Designing a minibinder against a bacterial DUF1844 domain-containing protein

The target is a bacterial DUF1844 domain-containing protein: MEITRSTQLFLSLINSFQMQTMMQLGKLKNPFTDESERDLNAAQVSIDILDMLKEKTANNLNDDEGRFLNQVISDLKLNYVEEKNKDSKAESNGSPEKPEEDTNPEEQTNDDKPEGE

The starting minibinder is: SEEDMTIDQLEMKLLTMSFMFIFHGAMLADLIEQLRNSTDPEEREKLERDIRRGKRFLRREARRFERLYRILERKKA

In silico complex, binder last:
Amino acid sequence: MEITRSTQLFLSLINSFQMQTMMQLGKLKNPFTDESERDLNAAQVSIDILDMLKEKTANNLNDDEGRFLNQVISDLKLNYVEEKNKDSKAESNGSPEKPEEDTNPEEQTNDDKPEGE
Amino acid sequence: SEEDMTIDQLEMKLLTMSFMFIFHGAMLADLIEQLRNSTDPEEREKLERDIRRGKRFLRREARRFERLYRILERKKA
């Protein structure tokens, strides 16, 4: 199947985000530590970036590009939920209870968020 | 084997490796910054090991990139 240079770049970019996110999810080893380490906050940011790319490229992708991007996003979201569920089970185990309400940081609204964009 | 890869496969692999160099380079830079700010001897020793492994990994990947690039040049010549 012949693919254009633009499609090669797009698919390669998405593939690299998939590999980065899989390392952040602990599904691929970190080659610096030779261990699988998780950073679920970073993984969520990476998935948000892919969702943003899907939104910004809506109606501008060929079929192969669109299917691949959707497949990668769906797979990473499924793995994210699986990893997040492992944390929820581990934390409810033996926790005495103290379900402090969540501190709603409403009173910190003075930390203004300067510019939203 | 690498010699059996098509031109399209080589180009896609080299592009993916290029993006991953950016990612891994940022990881290395972050570890170096952590080491600069750390005062705990055990943490410093772990950071130094991770930095050495990261440098070794990046050197191997750079040599692999050059090898794949030479194969691609020969196939396009």

Nothing here was measured in a laboratory; all structures and outcomes are computed predictions.

Suppose Glu11Asp/Leu15Phe/Lys46Met were introduced into the starting binder, which has no reliable placement on the target and so no contacts to describe. What would happen to its predicted binding? It would probably weaken. This mutant, changed twice in the first helix and once in the second, cannot be placed reliably either, so contacts offer no explanation. The starting sequence remains the working design.

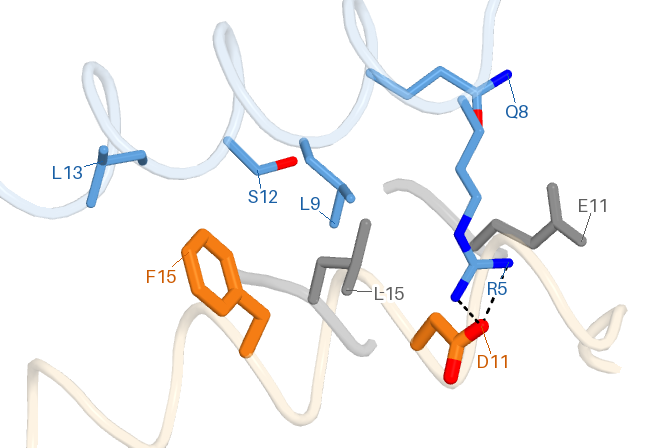
Leu15Phe and Glu11Asp near target Arg5, Gln8, Leu9, Ser12 and Leu13, with old side chains gray, new ones orange and target residues blue. Each close-up shows one of several predicted models, with close polar atoms joined by dashes; the description keeps to bonds found in a majority of the models.

Starting from the same unplaced binder, does Glu11His/Ser18Glu/Asp50Tyr reduce its predicted affinity for the target? No, it raises it, and a defined complex appears. In the binder's first helix, His11 rests against target Gln8, while Glu18 finds no steady partner. In the second, Tyr50 meets target Thr33. Replacing acidic side chains with rings may give the target better surfaces to lean on, but no single mutation can take the credit. This mutant becomes the working design.

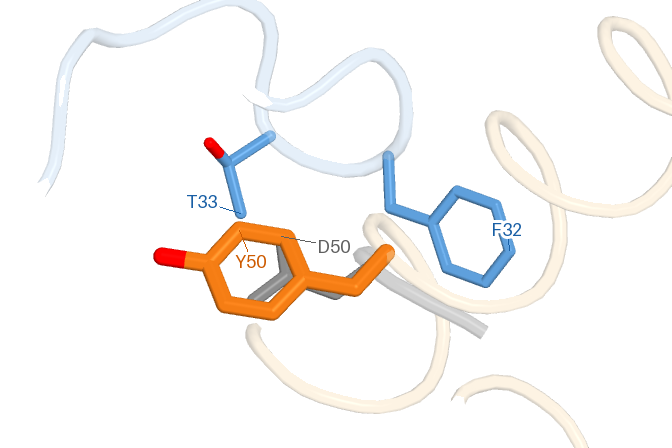
Asp50Tyr with target Phe32 and Thr33.

Assume His24Tyr were introduced in the first helix, where the histidine touches Pro31 and Phe32 in a target loop. Is binding predicted to drop? No, it is predicted to rise sharply. Tyrosine keeps those loop contacts and also reaches Met23 in a target helix, while binder Met20 gains contact with target Gln20. The larger ring probably bridges the nonpolar surfaces of helix and loop, seating the binder more snugly. His24Tyr joins the working design.

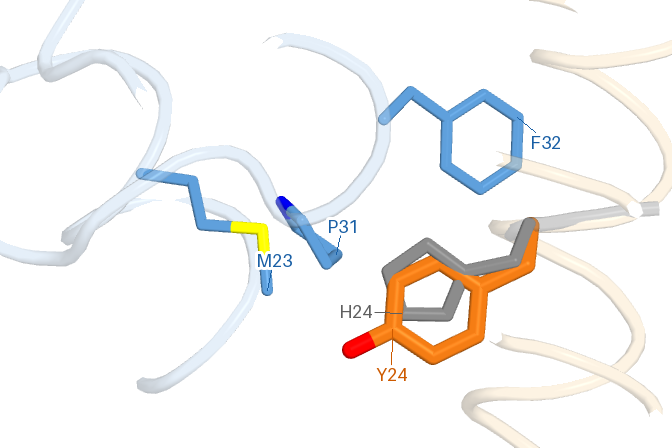
His24Tyr with target Met23, Pro31 and Phe32.

Binder Thr16, in the first helix, hydrogen-bonds to target Asn15 and lies against target Ser16. What would Thr16Ser do to predicted binding? It would probably weaken it. Serine preserves the hydrogen bond but loses the other contact. Binder Leu15 also parts from target Ser12, and binder Met20 from target Gln20. Threonine's extra methyl group seems to support a fit that the hydroxyl alone cannot maintain, and threonine stays.

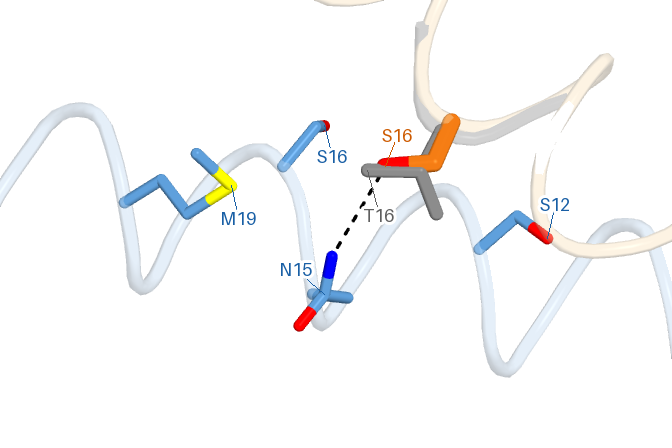
Thr16Ser with target Ser12, Asn15, Ser16 and Met19.

In the second helix, binder Phe57 sits against target Pro31. Does Phe57Tyr reduce the modelled affinity? No, it leaves it about as it is. Tyrosine still meets the proline, and binder Leu58 picks up a contact with target Phe32. Aromatic faces pair well with proline rings, and either side chain can apparently supply one. With no clear gain, the working design keeps phenylalanine.

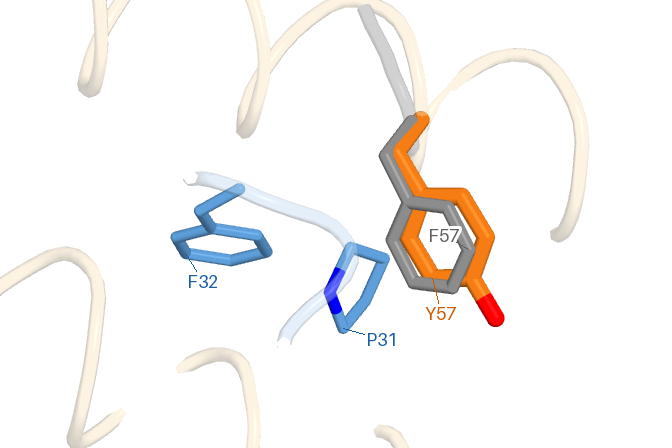
Phe57Tyr with target Pro31 and Phe32.

Assume instead that Phe57Arg replaced that same ring beside target Pro31. Is binding predicted to drop? Yes, and steeply. Arginine still touches the proline, but the binder's first helix loses contacts: Leu15 leaves target Ser12, and Thr16 gives up both its hydrogen bond to target Asn15 and its contact with target Ser16. A flexible, charged side chain may be a poor substitute for the ring, shifting how the whole binder sits. The mutation is dropped.

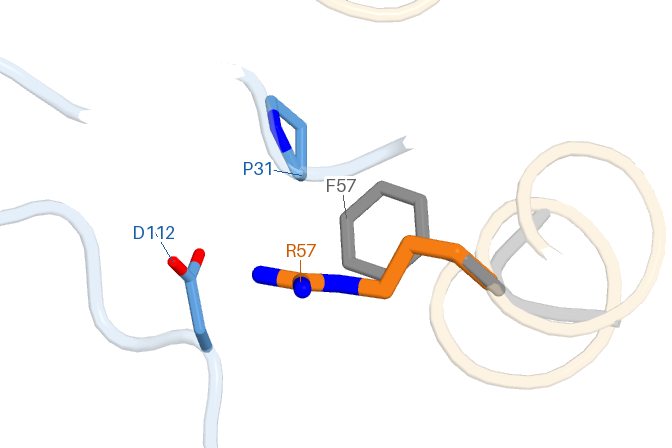
Phe57Arg with target Pro31 and Asp112, the previous binder superimposed on the mutant's pose.

Suppose Phe19Leu were introduced in the first helix, where the phenylalanine covers target Ser12, Leu13 and Ser16. What would happen to binding? It is expected to weaken. Leucine reaches the same residues, yet binder Leu15 loses touch with target Ser12, and binder Thr16 with target Ser16. The broad ring may fit this stretch of helix in a way that also positions its neighbors. Binder Phe19 is retained.

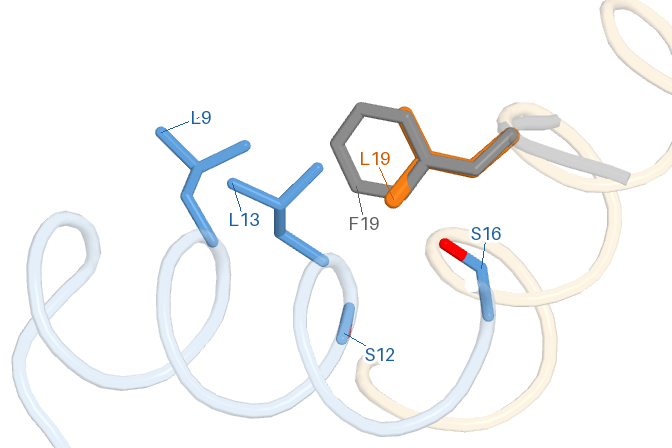
Phe19Leu with target Leu9, Ser12, Leu13 and Ser16.

In the first helix, binder Asp8 touches target Ile3 and hydrogen-bonds to target Gln8, while binder Thr16 engages target Asn15 and Ser16. In the second, binder Gly54 just grazes target Phe32. Does Asp8Met/Thr16Gln/Gly54Met reduce predicted affinity? Yes, greatly, and the binder no longer has a dependable position on the target. Disrupted hydrogen bonds or crowding near the loop could be responsible, but this mutant cannot separate the causes. None of its mutations is kept.

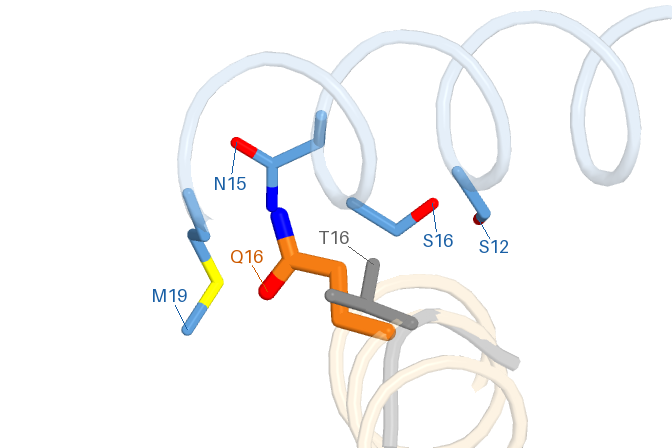
Thr16Gln with target Ser12, Asn15, Ser16 and Met19, the mutant superimposed on the working design's pose.

Assume Phe23Leu were introduced in the first helix, where the ring spans target Gln20 and Met23. Is binding predicted to drop? Yes, it is. Leucine holds on to target Gln20 but not to target Met23. Binder Met20 also separates from target Gln20, and binder Tyr24 from target Met23, suggesting that the phenylalanine helps organize this whole patch. The working design is unchanged.

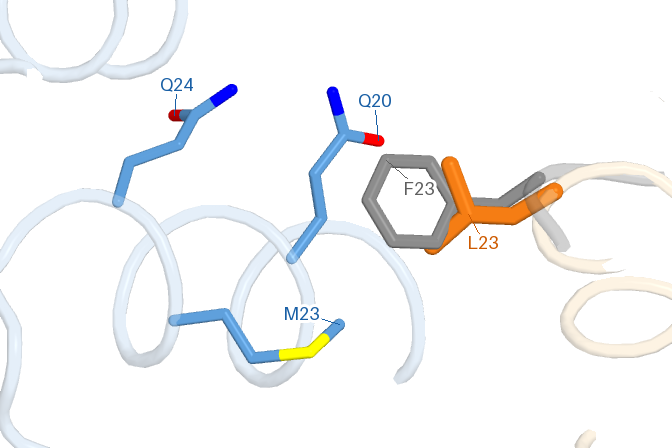
Phe23Leu with target Gln20, Met23 and Gln24.

Suppose Gly54Tyr alone were introduced, at the glycine that lightly brushes target Phe32. What would happen to predicted binding? It would probably weaken a great deal, with no trustworthy arrangement of the complex remaining. Glycine's lack of a side chain may leave room for the target loop, room that a tyrosine would occupy. Glycine stays.

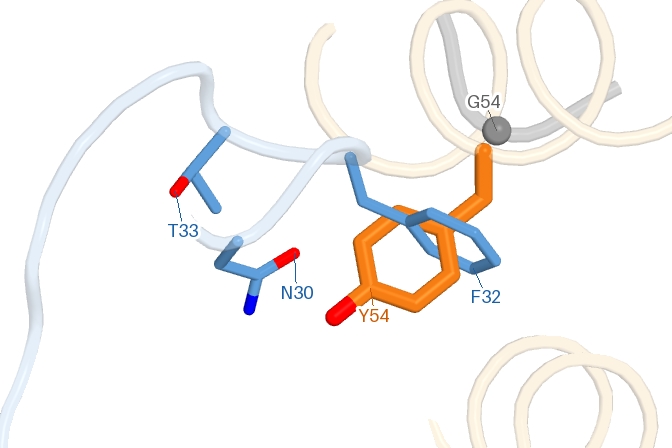
Gly54Tyr with target Asn30, Phe32 and Thr33, the mutant superimposed on the working design's pose.

Binder Leu15, in the first helix, contacts target Arg5, Gln8, Leu9 and Ser12. Does Leu15Ala reduce the computed affinity? No, it raises it. Alanine only skims target Leu9 and Ser12, but binder Asp8 gains a hydrogen bond to the backbone of target Ile3, and binder Leu58 now meets target Phe32. A small, helix-friendly residue may let the surfaces settle together better, so a side chain with many neighbors is not necessarily helping. Leu15Ala is carried into the working design.

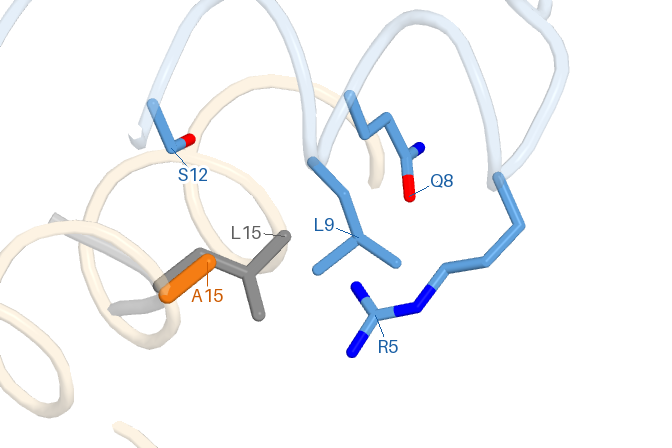
Leu15Ala with target Arg5, Gln8, Leu9 and Ser12.

Assume Phe23Val were now introduced, replacing the ring that lies across target Gln20 and Met23. Is binding predicted to drop? Yes, it is predicted to fall. Valine reaches only target Gln20. Contacts also vanish between binder Met20 and target Gln20, binder Tyr24 and target Met23, and binder Leu58 and target Phe32. Valine is probably too short to span the patch, and it is not adopted.

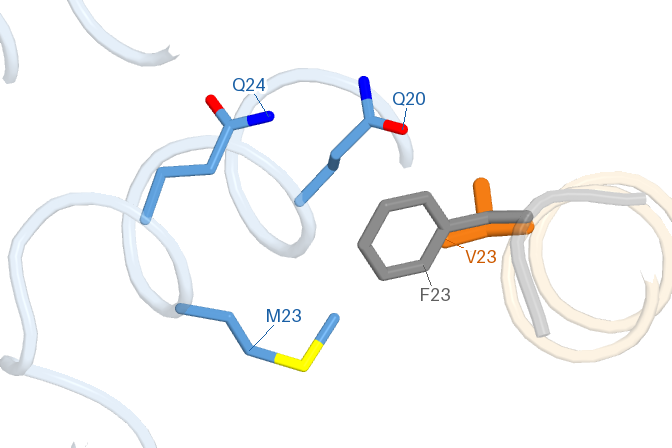
Phe23Val with target Gln20, Met23 and Gln24.

Suppose Phe23Leu replaced that same ring, this time with Ala15 in the binder. What would happen to predicted binding? It would probably weaken again. Leucine touches target Gln20 without reaching target Met23, and binder Met20 and Tyr24 lose the same contacts as before. Binder Arg53 gains a contact with target Asp34, but binder Phe57 loses one with target Phe32. The likely need for a large ring holds in both backgrounds, and phenylalanine remains.

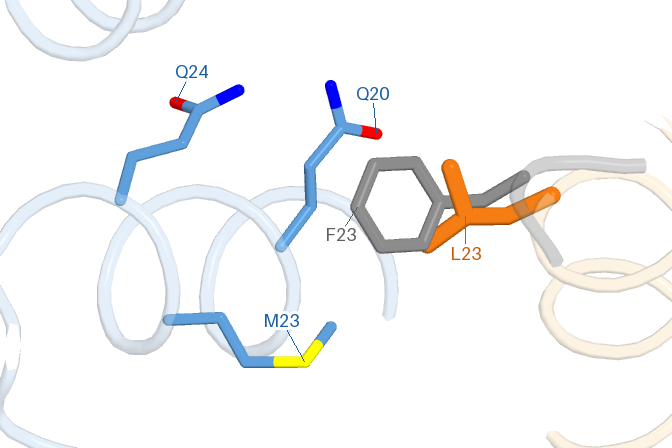
Phe23Leu shown with target Gln20, Met23 and Gln24.

Binder Tyr24 touches target Met23, Pro31 and Phe32. Does Tyr24Val reduce predicted affinity? Yes, severely, and the binder's placement becomes uncertain. Histidine at this position supports a defined complex and tyrosine improves it, so a short, branched side chain probably lacks the reach and flat face that the site favors. The working design keeps tyrosine.

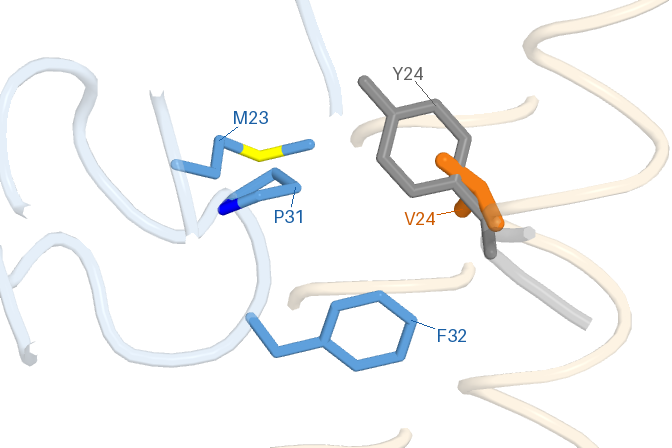
Tyr24Val with target Met23, Pro31 and Phe32.

Assume Phe57Gln were introduced, where the phenylalanine now contacts both Pro31 and Phe32 of the target. Is binding predicted to drop? Yes, a drop is predicted. Glutamine stays beside the proline but loses target Phe32. Taken with the tyrosine and arginine mutants, this suggests that the loop prefers an aromatic ring here to a flexible polar chain. The mutation is set aside.

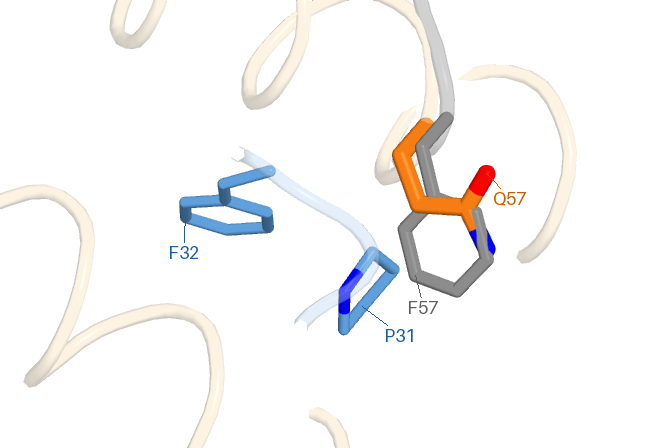
Phe57Gln with target Pro31 and Phe32.

Binder Met20 lies among target Ser16, Met19 and Gln20, binder Tyr50 touches target Thr33, and binder Gly54 is just within reach of target Phe32. What would Met20Trp/Tyr50Phe/Gly54Leu do to predicted binding? It would probably weaken it drastically, leaving no well-defined complex. Crowding at binder position 54 would agree with the Gly54Tyr result, though the bulky tryptophan or the lost tyrosine hydroxyl could also contribute. These mutations are discarded.

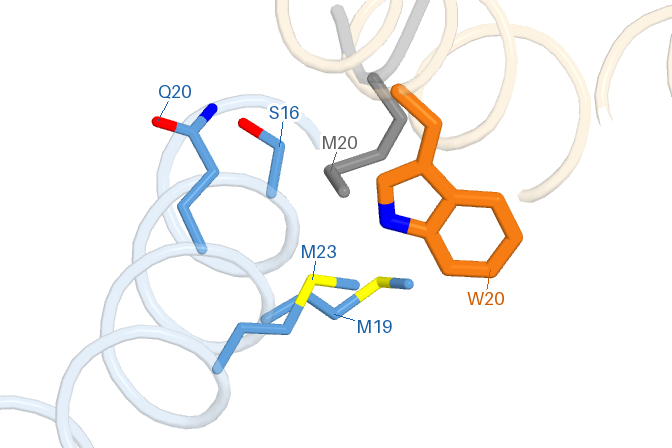
Met20Trp with target Ser16, Met19, Gln20 and Met23, the mutant superimposed on the working design's pose.

The best design overall carries Glu11His/Leu15Ala/Ser18Glu/His24Tyr/Asp50Tyr. Its interface is modelled with confidence, and it is predicted to bind far better than the starting binder.

Its sequence is: SEEDMTIDQLHMKLATMEFMFIFYGAMLADLIEQLRNSTDPEEREKLERYIRRGKRFLRREARRFERLYRILERKKA

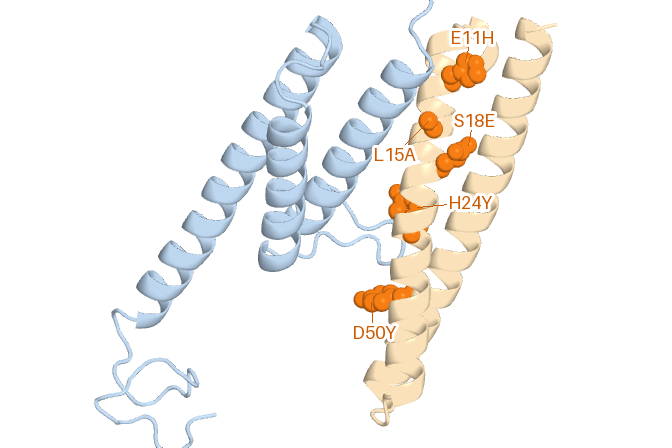
The final complex, with the target pale blue, the binder pale orange and the side chains that differ from the start as orange spheres.

The predictions favor a binder whose first helix follows the target's helical surface while both of its helices gather around the target loop at Pro31 and Phe32. Aromatic side chains carry the center: binder Phe19 over target Ser12, Leu13 and Ser16, binder Phe23 across target Gln20 and Met23, and binder Tyr24 between target Met23 and the loop. Binder position 57 also favors a ring, either phenylalanine or tyrosine. Binder Met27, Leu28, Leu31 and Leu58 surround target Phe32, binder Tyr50 and Arg53 meet target Thr33, and binder His11, Met12 and Met20 line the helical surface, though none of these is tested alone.

Toward the start of the first helix, the predictions favor alanine over leucine at binder position 15, and threonine over serine at position 16, where it both hydrogen-bonds to target Asn15 and offers a methyl group. Binder Asp8 supplies hydrogen bonds to target Gln8 and the backbone of target Ile3. The changes to avoid in the binder are smaller aliphatic residues at 19, 23 or 24, flexible polar or charged residues at 57, and bulk at 54, where glycine appears to leave the target loop the space it needs.